# Designing an antibody Fv against peptide-methionine (R)-S-oxide reductase

This site on peptide-methionine (R)-S-oxide reductase posed a mixed chemical problem. It consisted largely of loops, with charged side chains and exposed backbone beside proline and aromatic rings. A binder had to cover the nonpolar surfaces while replacing the water it stripped from the polar ones.

Target sequence: MDTRTYPVTRTDAEWRQRLSAEQYAVMRQHGTERPGSCALNYEKRPGTFFCAGCDQPLFRGKTKFESGTGWPSFNDPESGSVETTTDRSHGMVRTEVHCATCGSHLGHVFPDGPPPTHQRYCINGVALNFTPDA

Starting Fv: VH: QVELVQSGAEVKKPGESLKISCKGSGYTFTSYLIGWVRQAPGKGLEWMGEIYPLELLSEYSPSFQGQVTISADKSISTAYLQWSSLKASDTAMYYCARLDLENGALDYWGQGTLVTVSS VL: DIALTQPASVSGSPGQSITISCTGTSSDVLGGDNISWYQQHPGKAPKLMIYEVSKRPSGVSNRFSGSKSGNTASLTISGLQAEDEADYYCSSSLRFRWEDVFGGGTKLTVL

The structures were predictions and the outcomes were a computational model's judgments of them, so nothing here was measured. Binder residues are marked heavy or light and numbered sequentially along each chain.

At the start, heavy E50 and light D100 formed salt bridges with target R34. CDR-H2 lay against target P35, T69 and W71, and CDR-L3 followed the target loop from T32 to S37. Each mutant was built on and compared with the incumbent, the best design up to that point.

## Heavy E50D, heavy L54S and light W98E

This mutant scored far below the starting design. Heavy E50 had paired with target R34, heavy L54 had rested on target T69, and light W98 had covered target T32 through P35 and W71. No reliable complex was predicted, so the new contacts were unknown. Shortening the acid and removing two hydrophobic side chains could each have hurt.

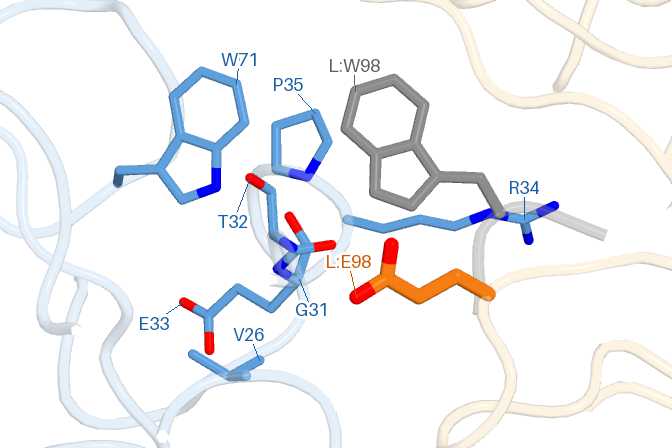
Light W98E laid onto the earlier pose near target T32 through P35 and W71, with the old side chain gray, the new one orange and target residues blue. Only one of the repeated predictions is pictured each time, with dashes for its possible hydrogen bonds; the description keeps to bonds found in a majority of the models.

## Heavy Y52D, light G32D and light R97K

Predicted affinity decreased with these changes. Heavy Y52 had lain against target P35, T69 and W71 and hydrogen-bonded to the T69 backbone, whereas light G32 had no lasting contact and light R97 only grazed target R34. The mutant could not be placed with confidence. Losing the tyrosine ring seemed the likeliest cause, though it was not isolated.

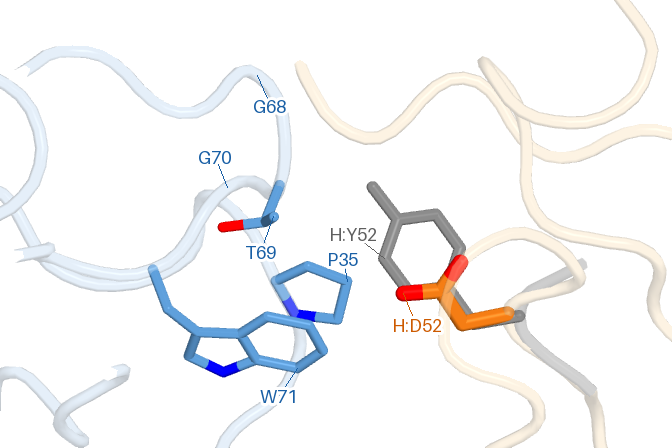
Heavy Y52D beside target P35, T69 and W71.

## Light F96P

Light F96P was superior by the score and became the incumbent. In CDR-L3, the phenylalanine had contacted target E22. Proline kept that contact, reached target V126 and formed a main-chain hydrogen bond with the backbone of target R34. Light R95 also gained a bond to the target G36 backbone. Proline restricts backbone rotation, so it may have favored a loop shape that matched the target's.

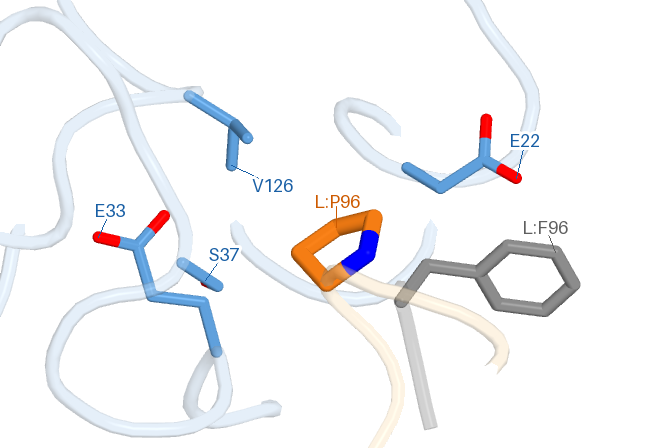
Light F96P among target E22, E33, S37 and V126.

## Light R95Y, P96R and W98Y

Together, these CDR-L3 changes scored far below the incumbent. Light R95 had bonded to the target backbone at G36 and S37, light P96 at R34, and light W98 at T32 and E33. No trustworthy pose emerged. Disturbing so much backbone recognition at once plausibly explained the drop.

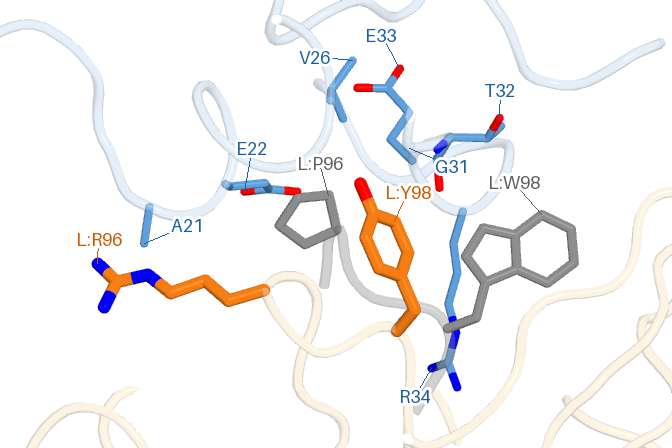
Light W98Y and P96R near target E22, T32, E33 and R34.

## Heavy L54R, light P96Y and light E99R

Predicted affinity decreased sharply for this mutant. Heavy L54 had touched target T69, light P96 had fitted against target E22 and V126, and light E99 had brushed target R34. The new arrangement was uncertain. Losing the proline and adding positive charge near target R34 were both reasonable suspects.

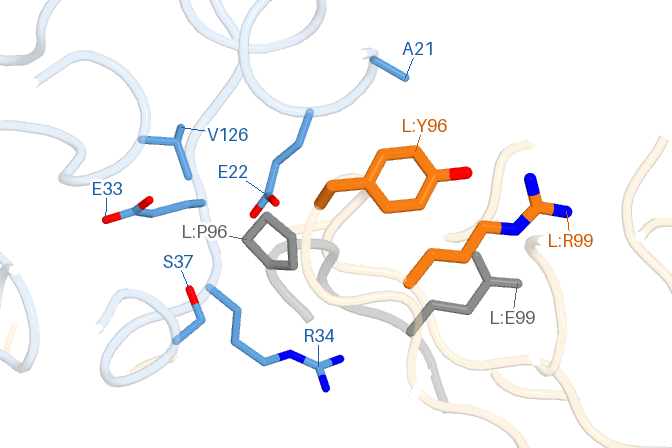
Light P96Y and E99R near target E22, R34 and V126.

## Light R97K

Light R97K scored about level with the incumbent and was not kept. Arginine and lysine both made only glancing contact with target E22 and R34, consistent with a peripheral position that accepted either cation.

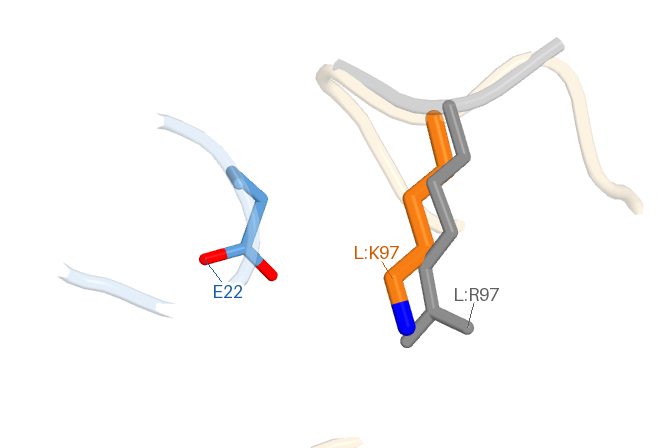
Light R97K beside target E22.

## Light S93E

Predicted affinity was essentially unchanged by light S93E, so the incumbent stayed. Serine had hydrogen-bonded to target R34, and glutamate lay against it in a salt bridge. Meanwhile, light R95 paired with target E22, giving up its bond to target G36 and its packing against S37. Such trades may have cancelled out, or an arginine already served by acids may have had little use for another.

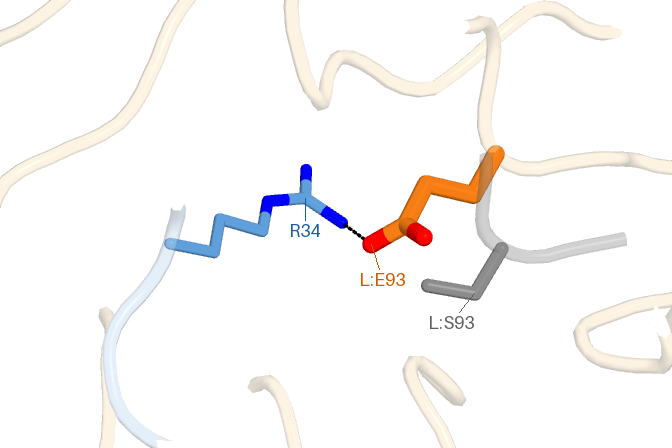
Light S93E beside target R34.

## Heavy G104Y, light L94M and light R97K

This mutant scored above the incumbent, and all three changes were carried forward. Heavy G104 in CDR-H3 had made no stable contact, but tyrosine pressed against target R34 and S37 and hydrogen-bonded to the backbone of P35 and S37. Light M94 newly grazed target R34, and light K97 remained peripheral. Some contacts disappeared, including the bond from light S93 to target R34.

The tyrosine probably helped by filling unused space with a ring and a hydroxyl. Light R97K had been neutral alone, but the methionine's share could not be separated.

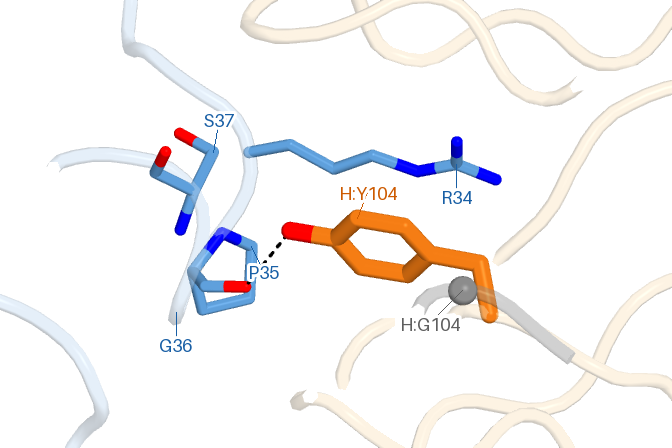
Heavy G104Y along target R34, P35, G36 and S37.

## Heavy L101V

Heavy L101V was far inferior by the score. This CDR-H3 leucine had sat against target P35, while valine only skimmed P35 and G36. Valine is shorter and branches closer to the backbone, so it probably could not cover the proline ring. Staying hydrophobic was not enough here.

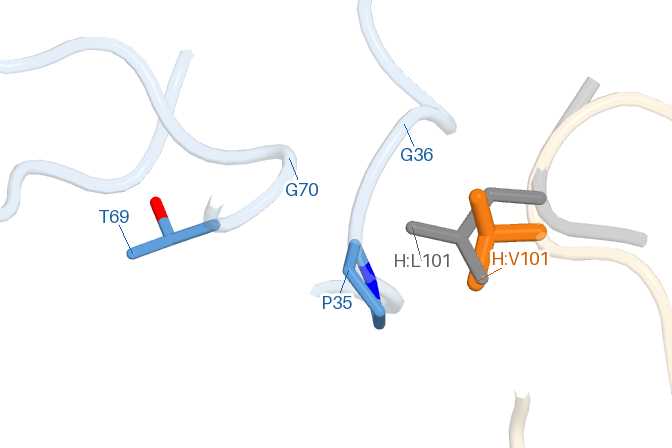
Heavy L101V near target P35, G36, T69 and G70.

## Heavy L57S, heavy Y104Q and light W98Y

The combination scored below the incumbent. Heavy S57 lost the leucine's contacts with target W71 and H90. Heavy Q104 still bonded to the target P35 backbone, but exchanged ring packing on target R34 for a hydrogen bond. Light Y98 bonded to target E22 in place of the T32 and E33 backbone, and light P96 lost its bond to target R34. The new polar contacts apparently did not repay the losses, although no single change could be blamed.

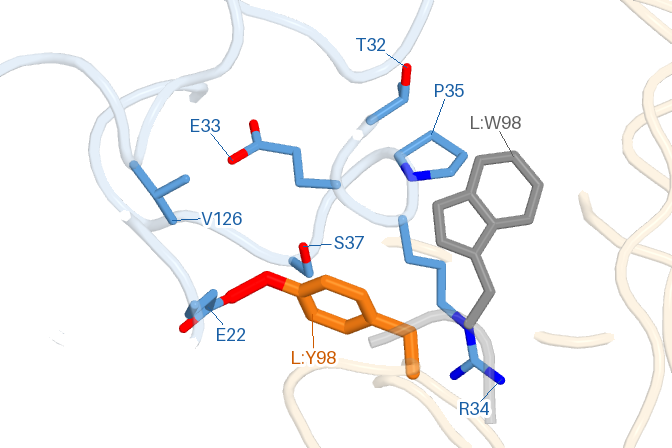
Light W98Y among target E22, T32, E33, R34 and S37.

## Light R95H

With light R95H, predicted affinity decreased steeply. Arginine had lain against target S37 and bonded to the backbone of G36 and S37, whereas the histidine mutant had no dependable pose. Histidine is shorter, stiffer and mostly neutral, which suggested that this position needed reach, positive charge or both.

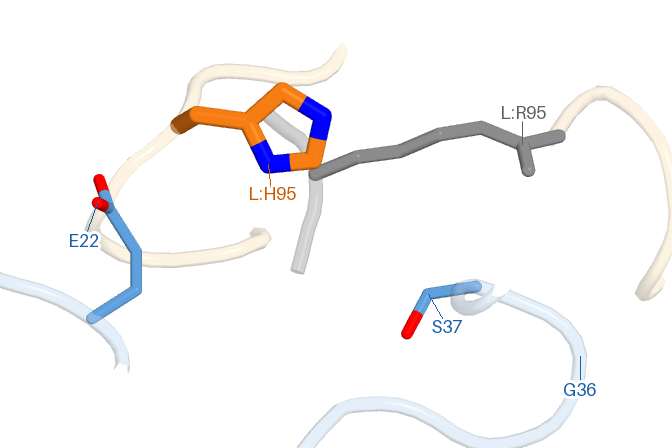
Light R95H laid onto the earlier pose near target E22, G36 and S37.

## Heavy L106F, light I35V and light R95K

Predicted affinity increased, making this mutant the incumbent. Neither heavy position 106 nor light position 35 held a target contact before or after. Light K95 stayed against target S37 without the arginine's backbone bonds, and heavy Y104 also lost its bond to the target S37 backbone. The contacts did not explain the gain. Lysine preserved a long, positive side chain, and the other changes may have adjusted packing within the Fv.

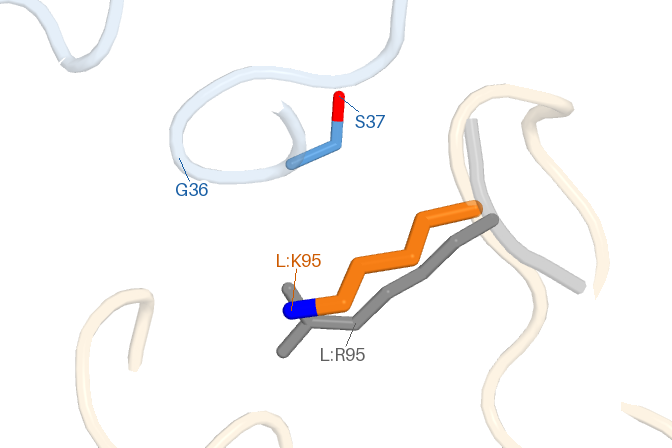
Light R95K beside target G36 and S37.

## Heavy Y52A, heavy L57Q and light P96Y

By the score, this mutant was far inferior. Heavy A52 kept contact with target W71 but lost P35 and T69. Heavy Q57 left target H90 and hydrogen-bonded to target T32 and R94. Light Y96 retained only target E22 from the proline's contacts, and light W98 lost its bonds to the target backbone. Damage in both CDR-H2 and CDR-L3 probably outweighed the additions.

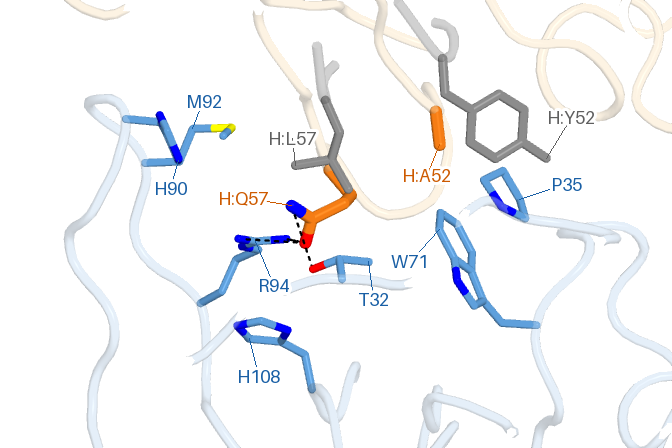
Heavy L57Q and Y52A near target T32, P35, W71, H90 and R94.

## Heavy L54V, heavy Y104F and light P96G

These changes scored far below the incumbent. Heavy V54 no longer held target T69. Heavy F104 still covered target R34 and S37 but, lacking a hydroxyl, lost the bond to the P35 backbone. Light G96 merely brushed target E22, giving up the proline's packing and its bond to target R34. Each change removed a contact, so any of them could have contributed.

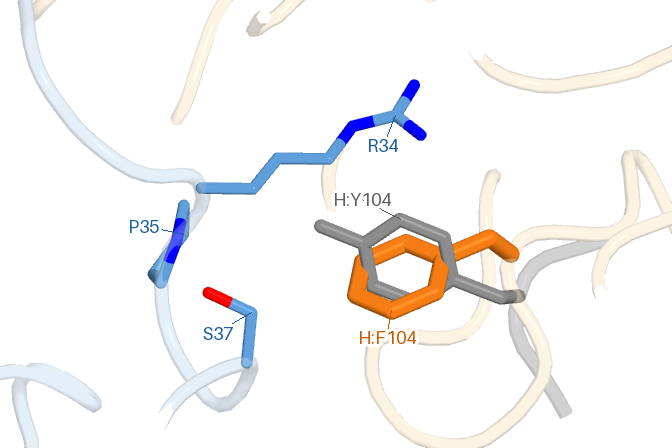
Heavy Y104F near target R34, P35 and S37, with the old binder laid onto the new pose.

## The resulting design

The best design carried heavy G104Y and L106F with light I35V, L94M, R95K, F96P and R97K. It scored far above the start, and its interface was predicted with confidence.

Final Fv: VH: QVELVQSGAEVKKPGESLKISCKGSGYTFTSYLIGWVRQAPGKGLEWMGEIYPLELLSEYSPSFQGQVTISADKSISTAYLQWSSLKASDTAMYYCARLDLENYAFDYWGQGTLVTVSS VL: DIALTQPASVSGSPGQSITISCTGTSSDVLGGDNVSWYQQHPGKAPKLMIYEVSKRPSGVSNRFSGSKSGNTASLTISGLQAEDEADYYCSSSMKPKWEDVFGGGTKLTVL

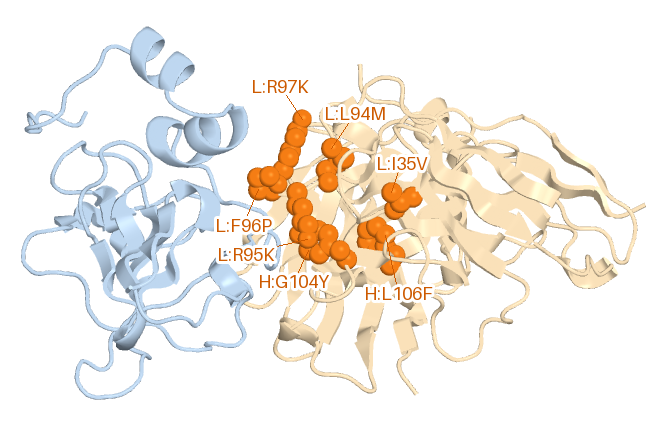
The final complex, with the target pale blue, the binder pale orange and side chains that differ from the start as orange spheres.

## What this target wanted

The predictions favored a binder that enclosed the target loop from T32 to S37. Acids at heavy 50 and light 100 paired with target R34, and another at light 93 added no clear benefit. Heavy Y52 and L101 covered target P35, while heavy L54 and L57 extended nonpolar contact to target T69, W71 and H90.

Along the target backbone, the favored residues were proline at light 96, tryptophan at light 98 and tyrosine at heavy 104, with a long cation at light 95. Single changes supported the preferences at light 95, light 96 and heavy 101, while the others rested on contacts and combined changes.

The predictions argued against shortening heavy L101 or putting histidine at light 95. Less directly, they disfavored replacing light P96 or trading the contacting rings and leucines for smaller or more polar side chains, even when new hydrogen bonds appeared.